Mutations in a minibinder against an Actinomycetes substrate-binding protein

The target was a substrate-binding domain-containing protein from Actinomycetes.

Target sequence: MRRRSFASAALVVALGMTAACSTEGAAPAAPAEGKALEAKDVRIGFANFAEPASPVLGAIDVGMRKEAEKRGWEILVLNNDRDGPTAVANAETMVSRGVTHVVEFQGDGKVAPQIMDIFNKAGIPVIAIDIAHPGAHFFGINNVESGRLSGRAGGTYAKQKWDCKPDLVTVLENEESGDVALLRTEGILKGLKEVCPDIDGVITRRNSPTTPDGSQGVARDILVSKPDAKKILALGGNDNMIIGTINAAEQLSRAGDIYGYGLGADLMLFGVDTPGLGGSTAFWYEGYAKQIYTILDRMVAGEKIPVVDSPKDPNALFNPVCAFPKDAVSSIPPLKERIDALYAKDAPAKSAAEQYCPAGTETYGLGK

Starting binder sequence: MEKDKYDVIMFIKSGNKLAVVFVVDYGLFVLEVLEVKDEEFEKVVDELAEEILKKYKDKIKKIERIKLN

Folding the sequences together gives this model.
């Protein structure tokens, strides 16, 4: 794809402006000008977080490809390989390949401005998954509201079983993860207090590693310091922290004293039993492409969508979530069948939460 | 908590199930769920760990083995 080797010829004419010469290199009119694109002119660039070998990343990859195919849109899928320099190179590749819209999933905040400079100079609108990029439409999880759902669910258990009078509430958090973790803790405490307003006096917050082994050590220290606590509610910023807390209780022969409510629902929705965990807020990562393509449809139809690039803004784009009870796991299909159903050619335009959250569970983000 | 910023592969046993989980910062990515007999659990984990390290060796900083019941 070299130039036509006629670099020299047209200069004699240059002046007549050859209407043909430079305008064909103009960026495709971005949907921001309000022009609808025909399906044949749509070219989605999707840069996935890493190799889609994992069920979650693979579900997003399958969804992105199937939704494009359904619409007759071209799609270029690249792998960011969890590497900032690779994500920058992928952004350049997408521009050179003429993508019209980008879905960016990469976690290195240091390169996010550079990636956006590349796309902004090319006039290409960007949806950024889970990690904010300046000037991109943020899409992901509302961390405050997800924490609120988990806090409310834990509080509901405490109300029903202990009249909102547990002996101890553990809240494990991770300051090193920044705003994601801080927003989840804020939400957890808010949701807990909405159900049990006078519970502050029994809350113990602790900074914790994000894996079960690390969390277990932190939780063990708490439990040893409270040997008489027999009514214990365990909350935290991800499922791992609750698993670690439950394991600490088991080591101390106190597993019968503790009830946990998680955040993410990652293990239970894959059919892995987590004793002591009563439920978790389900993020439904496998449904991401359903929601992303509703936004892309609007862009392609010529709608001017204001950019909201921060997950802290309630007007950002959020995937629907729900407080998923462990007892409901047997009522939904396994992951592969959920993916197949979500992305079947004739699948309805419904989120994963709309399809799989039990009636009566608390939700956030439906109908957006 | 610097070790929480490294990539971790977890092998989580729960009953007769083995979950292979990739931990990235605050996110969990289940790679696979297998049914494994108790007497073969350690052998299967050792074999999977070797395969995963061959495939991802420059990206994995730690392997954890977790038992839930």
């Amino acid at each position: 794809m070299r130039r036509r080797s006629f670099a020299s010829a047209a200069l004699v004419v240059a002046l007549g402006m050859t209407a043909a010469c430079s305008t064909e290199g103009a960026a495709p009119a971005a949907p921001a000008e309000g022009k609808a694109l025909e399906a044949k002119d749509v070219r989605i660039g999707f840069a996935n977080f890493a190799e889609p070998a994992s069920p979650v990343l693979g579900a997003i990859d399958v969804g992105m490809r199937k939704e494009a195919e359904k619409r007759g849109w071209e799609i270029l899928v690249l792998n960011n390989d969890r590497d900032g320099p690779t994500a920058v190179a992928n952004a350049e590749t997408m521009v050179s390949r003429g993508v019209t819209h980008v879905v960016e999933f990469q976690g290195d905040g240091k390169v996010a401005p550079q990636i956006m400079d590349i796309f902004n100079k090319a006039g290409i609108p960007v949806i950024a998954i889970d990690i904010a990029h300046p000037g991109a439409h943020f899409f992901g999880i509302n961390n405050v509201e997800s924490g609120r759902l988990s806090g409310r669910a834990g509080g509901t258990y405490a109300k029903q079983k202990w009249d909102c009078k547990p002996d101890l509430v553990t809240v494990l958090e991770n300051e090193e993860s920044g705003d994601v973790a801080l927003l989840r803790t804020e939400g957890i405490l808010k949701g807990l207090k909405e159900v049990c307003p006078d519970i502050d006096g029994v809350i113990t917050r602790r900074n914790s590693p994000t894996t079960p082994d690390g969390s277990q050590g932190v939780a063990r220290d708490i439990l040893v310091s409270k040997p008489d606590a027999k009514k214990i509610l365990a909350l935290g910023g991800n499922d791992n922290m609750i698993i670690g807390t439950i394991n600490a209780a088991e080591q101390l022969s106190r597993a019968g004293d503790i009830y946990g409510y998680g955040l993410g629902a990652d293990l239970m929705l894959f059919g892995v039993d987590t004793p002591g965990l009563g439920g978790s807020t389900a993020f439904w990562y496998e449904g991401y492409a359903k929601q992303i393509y509703t936004i892309l449809d609007r862009m392609v139809a010529g709608e001017k969508i204001p950019v909201v690039d921060s997950p802290k803004d309630p007007n950002a784009l959020f995937n629907p979530v729900c407080a998923f009870p462990k007892d409901a796991v047997s009522s939904i299909p396994p992951l592969k069948e959920r993916i197949d159903a979500l992305y079947a050619k004739d699948a309805p335009a419904k989120s994963a939460a709309e399809q799989y959250c039990p009636a009566g569970t608390e939700t956030y983000g439906l109908g957006k | 908590m610097e070790k929480d910023k490294y990539d971790v592969i977890m092998f989580i046993k729960s009953g007769n199930k083995l979950a292979v989980v990739f931990v990235v910062d605050y996110g969990l990515f289940v790679l696979e769920v297998l049914e494994v007999k108790d007497e073969e659990f350690e052998k299967v984990v050792d074999e999977l760990a070797e395969e995963i390290l061959k495939k991802y060796k420059d990206k994995i900083k730690k392997i954890e083995r977790i038992k839930l019941n």

All structures and binding outcomes here were computed rather than measured, and they may be mistaken.

The first design carried L68D. The binder's Leu68, in a loop near the C-terminus, lightly brushed the target's Ile243, Asn247, Asp273, Thr274 and Pro275. Predicted affinity for L68D was severely compromised relative to the starting binder. The variant could not be placed reliably on the target, but a carboxylate was probably ill suited to a partly nonpolar patch that already held an aspartate.

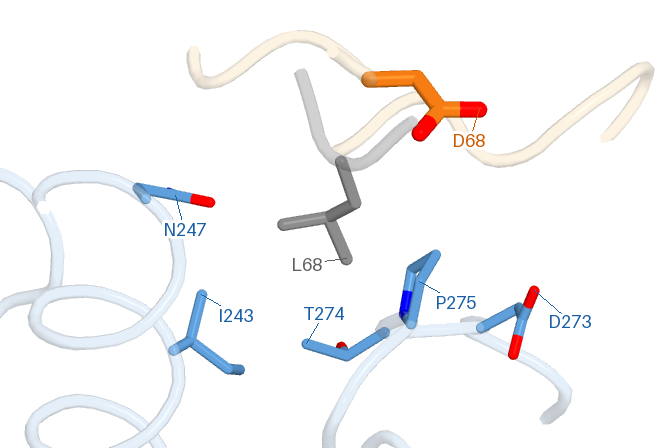
L68D beside target Ile243, Asp273 and Pro275, with the old side chain in gray, the new one in orange and target residues in blue. Only one of the repeated predictions is pictured each time, with dashes for its possible hydrogen bonds; the text goes by what most predictions agree on, which may be fewer bonds.

S14H changed a serine in the binder's first strand that hydrogen-bonded to the backbone of target Asp273. The modelled grip of this variant on the target loosened. Its bound position was uncertain, though the larger imidazole may have fitted poorly so close to the target's main chain.

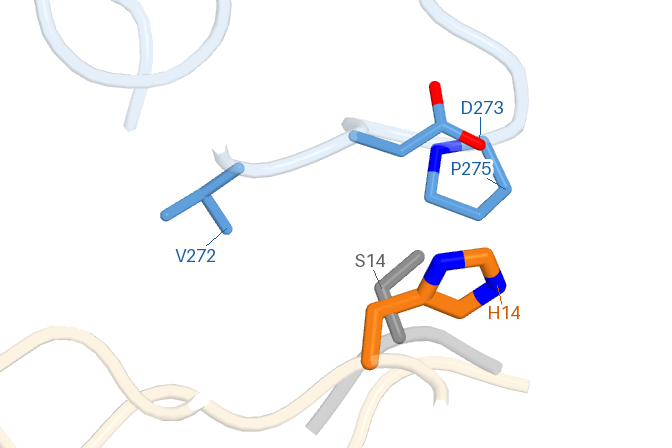
S14H beside target Val272, Asp273 and Pro275.

L28R replaced a third-strand leucine that rested against target Asn240 and Asp266. Benchmarked against the running best, still the starting binder, the variant ranked far lower for predicted binding. No dependable complex emerged. Although a neighboring aspartate might seem to invite arginine, the side chain may have been too long for the space.

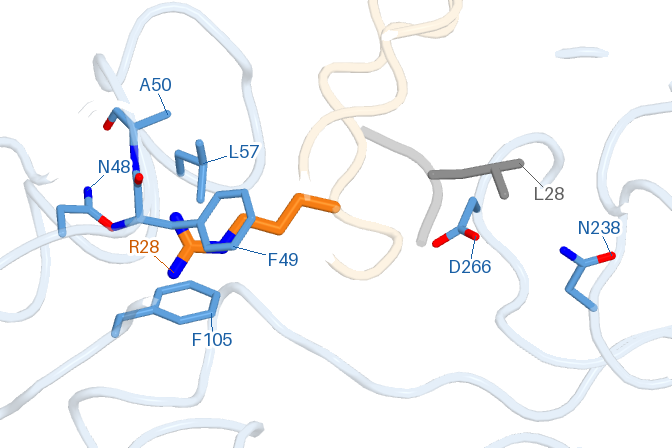
L28R laid onto the earlier design's pose, near target Phe49, Leu57, Phe105, Asn238 and Asp266.

L68V shortened the loop leucine that grazed the target around Ile243, Thr274 and Pro275. Carrying L68V, the binder formed a predicted interaction weaker than that of the running best. Val68 lay against target Thr274, and the backbone of binder Lys67 gained a hydrogen bond to target Asn247. These contacts did not explain the loss, although both substitutions at position 68 suggested a preference for leucine's nonpolar reach.

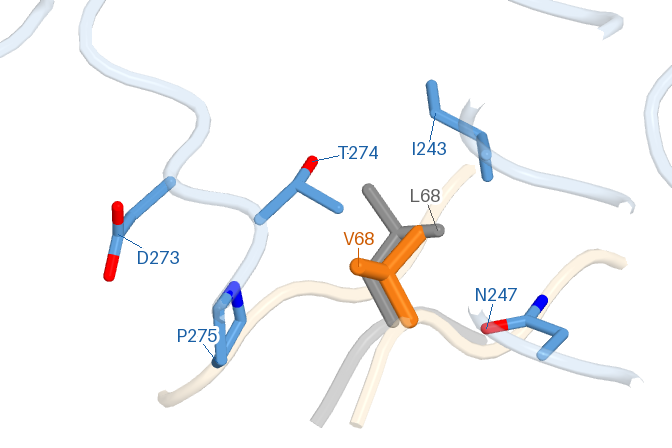
L68V beside target Ile243, Asn247, Thr274 and Pro275.

V33T altered a third-strand valine in contact with target Val272. I'd call V33T a heavy loser for predicted binding. The variant had no well-defined place on the target. Threonine is nearly valine's shape, so the likely cost lay in putting a hydroxyl where a methyl group had served a hydrophobic contact.

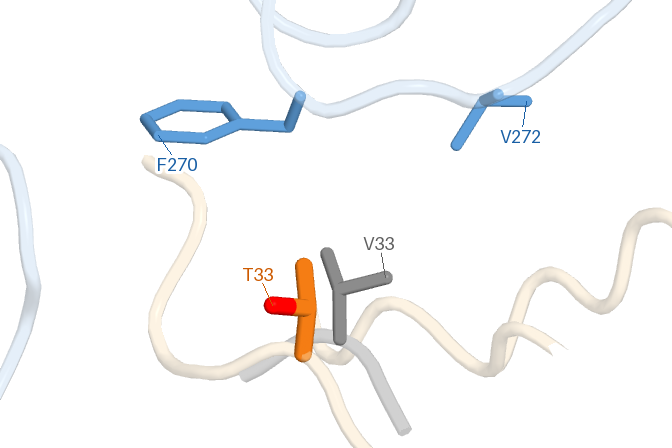
V33T beside target Phe270 and Val272.

L28Q put a neutral amide in place of the leucine lying against target Asn240 and Asp266. The computed outcome for engagement of the target was an improvement, and this design became the running best. Gln28 hydrogen-bonded to both residues while staying against Asp266, and binder Val8 and Val23 gained contact with target Thr211. Glutamine apparently satisfied polar groups that leucine had merely covered, without arginine's length or charge.

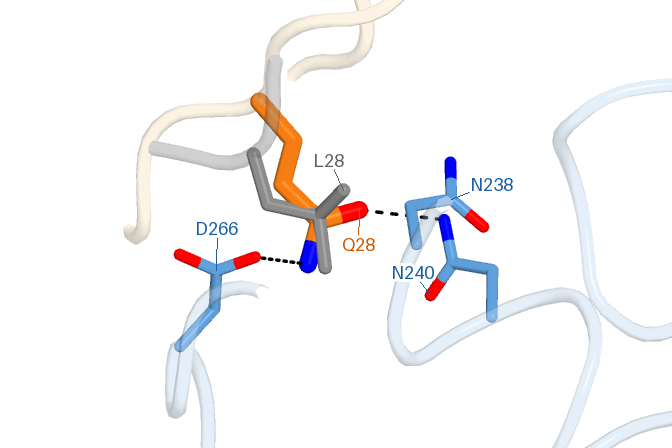
L28Q among target Asn238, Asn240 and Asp266.

On that background, D25G removed the side chain of a loop aspartate that only skimmed target Ser177 and Thr210. Predicted affinity improved, and D25G was carried forward with L28Q. The Gly25 backbone hydrogen-bonded to target Thr210, and binder Tyr26 gained a hydrogen bond to the backbone of target Asn174. Glycine's small size and conformational freedom probably let the loop settle closer.

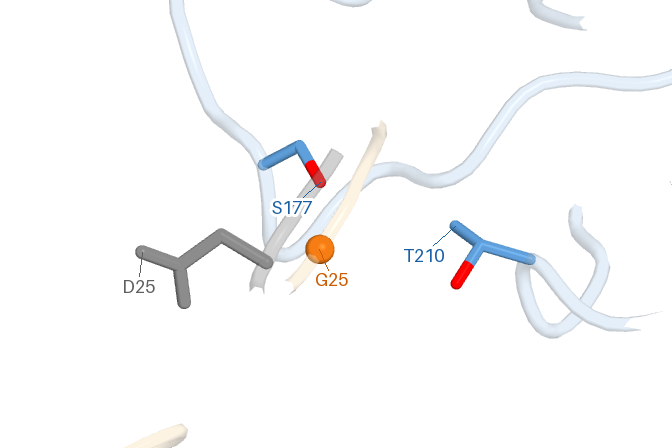
D25G beside target Ser177 and Thr210.

The next design combined D7N, Y26S, L31Y and I66R. In the binder's loops, Asp7 formed a salt bridge with target Arg82, and Tyr26 filled a target pocket that included Asn174, Ser177, Val180, Ala181, Arg184 and Met241. On the strands, Leu31 met target Ser54, and Ile66 met target Pro212 and Asp213. The variant's modelled grip loosened sharply, and no trustworthy arrangement of the complex was found. Emptying the pocket and neutralizing the salt bridge were plausible causes, but no single mutation could be blamed.

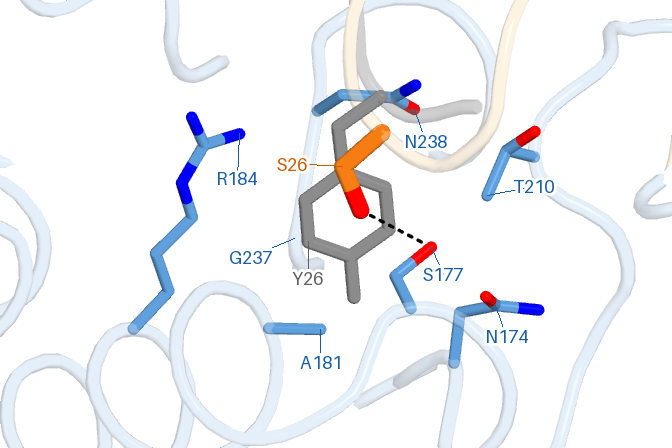
Y26S among target Asn174, Ser177, Ala181, Arg184 and Thr210.

V8T added a hydroxyl to a first-strand position that leaned on target Thr211. Benchmarked against the running best, the variant ranked about equally for predicted binding, and valine was retained. Thr8 kept only a glancing contact with target Thr211, suggesting that close packing there contributed little.

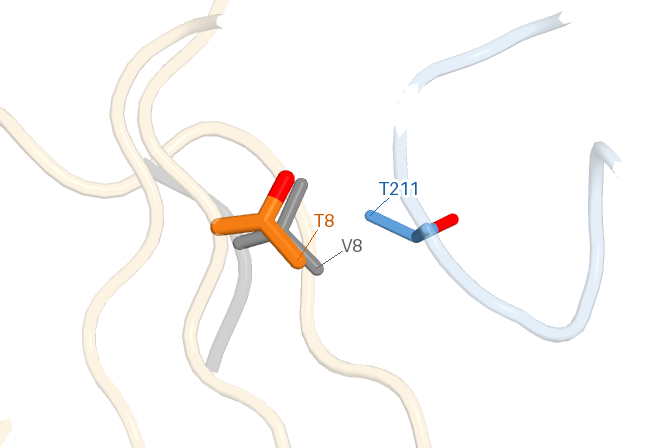
V8T beside target Thr211.

A19W enlarged a second-strand alanine that scarcely reached target Leu267 and Val272. Carrying A19W, the binder formed a predicted interaction far weaker than that of the running best. Trp19 lay against target Phe270, Gly271 and Val272 and hydrogen-bonded to the Phe270 backbone, while binder Met10 gained contact with target Asn240. However, binder Lys17 lost its hydrogen bond to the backbone of target Gly271, and binder Val33 parted from target Val272. The indole seemed to have made its contacts by displacing more valuable ones.

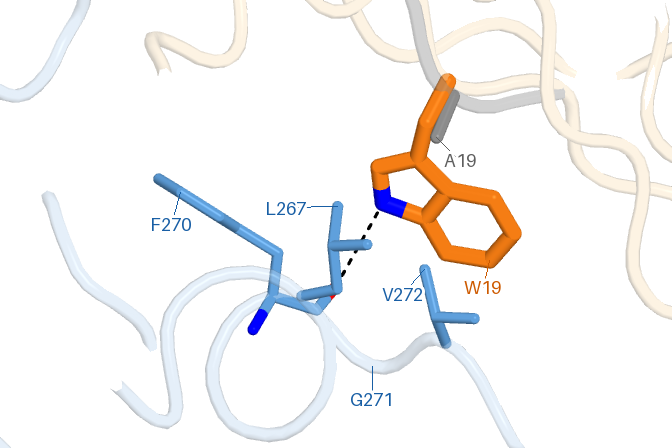
A19W beside target Leu267, Phe270, Gly271 and Val272.

D4Y, G25T, V30F and N69R came together. Among the binder's loop residues, Asp4 sat near the like-charged target Glu176, Gly25 bonded to target Thr210, and Asn69 bonded to target Glu250. Third-strand Val30 touched target Phe270. I'd call this combination a loser for predicted binding, by a wide margin. Tyr4 and Thr25 hydrogen-bonded to target Arg82, Phe30 spread across target Pro55, Asp266, Leu267 and Phe270, and Arg69 hardly reached target Glu250. The binder loop's hydrogen bonds to target Thr210 and Asn174 disappeared, which may have outweighed the gains, though the individual effects could not be separated.

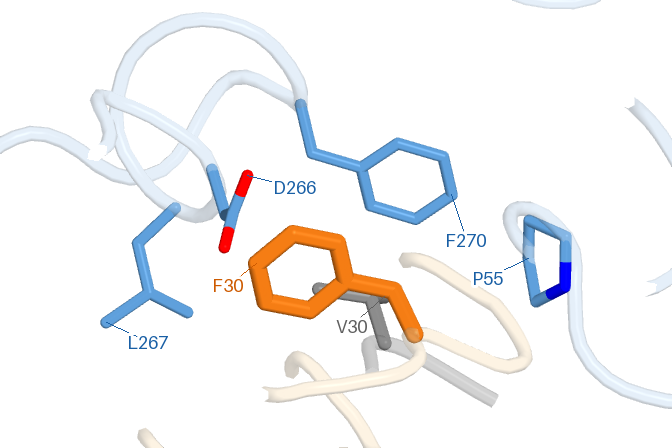
V30F beside target Pro55, Asp266, Leu267 and Phe270.

Another design joined M10V, Y26I, D58G and I66V. First-strand Met10 touched target Thr211 and Pro212, and fourth-strand Ile66 touched target Pro212 and Asp213. Binder Tyr26 occupied its pocket, while loop residue Asp58 had no lasting contact. The computed outcome for engagement of the target was an improvement, and all four mutations entered the running best.

Ile26 gave up tyrosine's bond to target Asn174 but stayed against Val180, Ala181, Arg184 and Met241, and its backbone hydrogen-bonded to target Ser177 and Asn238. Val10 kept methionine's partners, Val66 kept target Pro212, and Gly58 made no steady contact. Binder Glu64 gained a bond to the backbone of target Asp213, while binder Lys59 lost its salt bridge to target Asp81. Smaller hydrophobic side chains may have allowed closer seating, but the credit belonged to the group.

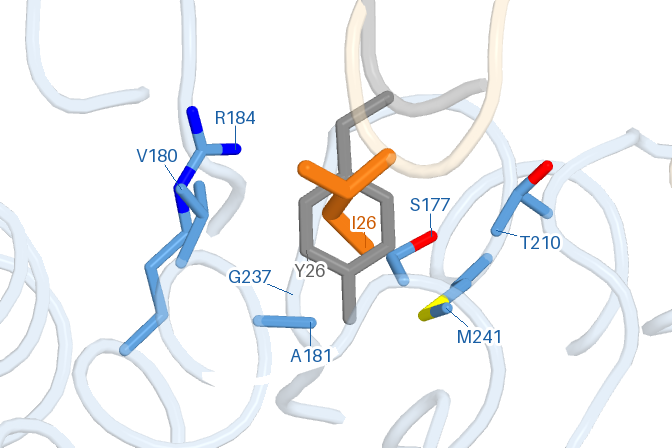
Y26I among target Ser177, Val180, Ala181, Arg184 and Met241.

S14N, Q28K, V30A and K59R followed. Binder Ser14 and Gln28 hydrogen-bonded to target Asp273 and Asn240 respectively, Val30 rested on target Asp266 and Phe270, and loop residue Lys59 skirted target Asp81, Arg82 and Asp83. The variant's expected grip loosened greatly, and its binding geometry remained unresolved. Lysine at position 28 recalled the earlier arginine and hinted that long cations suited the site poorly, although the other mutations may have contributed.

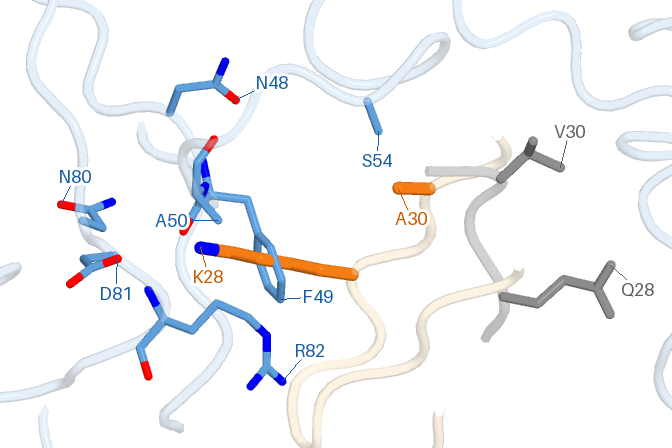
Q28K and V30A laid onto the earlier design's pose, with target Phe49, Ser54, Asp81 and Arg82.

V10S, S14G, V33W and E64D all fell on binder strands. Val10 touched target Thr211 and Pro212, Ser14 bonded to target Asp273, and Val33 met target Val272. Glu64 bonded to target Thr211 and the Asp213 backbone. Benchmarked against the running best, the variant ranked far lower for predicted binding. Ser10 and Asp64 both lost target Thr211, and Asp64 remained near the negative charge of target Asp213 without either hydrogen bond. Gly14 bonded to target Asp273 through its backbone, Trp33 shifted to target Pro55 and Phe270, and binder Lys17 lost its bond to target Gly271. Any of these disruptions could have mattered.

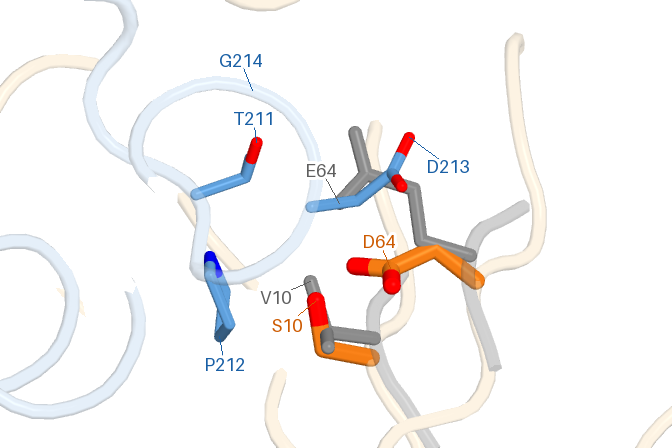
E64D and V10S beside target Thr211, Pro212, Asp213 and Gly214.

G25D, I26F, Q28L and F29L reworked the binder's pocket loop and the strand after it. Gly25 bonded to target Thr210, Ile26 to target Ser177 and Asn238, and Gln28 to target Asn240, while Phe29 touched target Val56. Carrying these mutations, the binder formed a predicted interaction weaker than that of the running best. Phe26 still filled the pocket, Leu28 lay against target Asn238, Asn240 and Asp266, and Leu29 kept target Val56, but Asp25 had no stable partner. The hydrogen bonds from positions 25, 26 and 28 were gone, a likely reason for the decline.

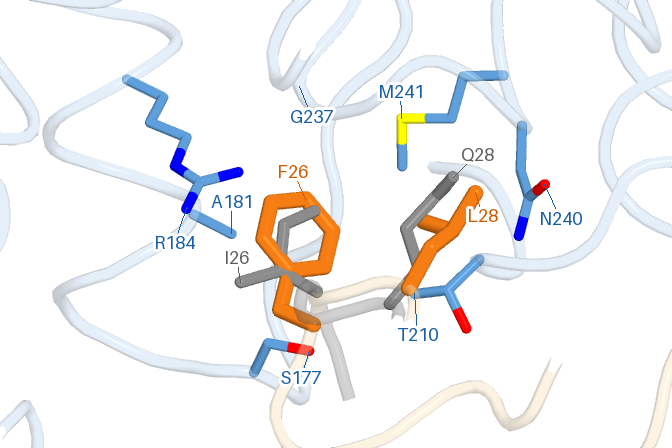
I26F and Q28L among target Ser177, Ala181, Arg184, Asn240 and Met241.

The best design overall carried M10V, D25G, Y26I, L28Q, D58G and I66V. It ranked far above the starting binder for predicted binding, and its interface was modelled with confidence.

Final binder sequence: MEKDKYDVIVFIKSGNKLAVVFVVGIGQFVLEVLEVKDEEFEKVVDELAEEILKKYKGKIKKIERVKLN

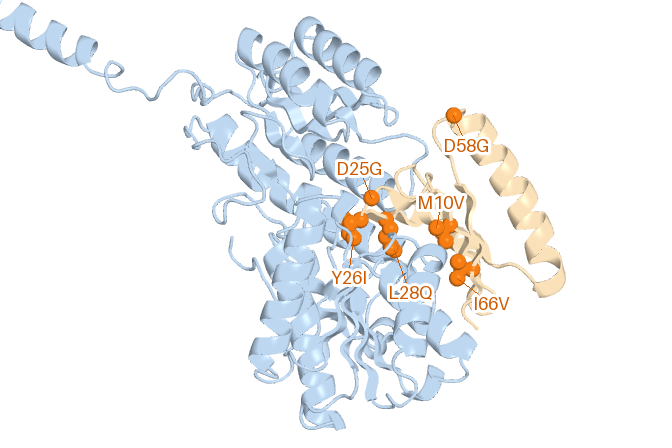
The whole final complex, with the target in pale blue, the binder in pale orange and the side chains that differ from the start as orange spheres.

The predictions favored a binder whose loop lay close enough to hydrogen-bond through its backbone. That meant glycine at position 25 beside target Thr210, a hydrophobic residue at 26 in the target pocket around Val180 and Met241, and a neutral glutamine at 28 facing target Asn240. Gly25 and Gln28 each helped as single mutations, whereas Ile26 was favored only as part of a group that also put valines at 10 and 66 against target Pro212. Around this center, the predictions preferred the binder's nonpolar Val33 against target Val272, Leu68 beside target Thr274 and Pro275, a small Ser14 at the backbone of target Asp273, and a compact Ala19. The best design also kept binder Asp7, Lys17 and Glu64 paired with target Arg82, Gly271 and Thr211 respectively, although none was tested alone.

The binder changes to avoid, by these predictions, were a long cation at 28, a polar side chain at 33, an acidic or shorter one at 68, and added bulk at 14 or 19, even when that bulk brought new contacts of its own.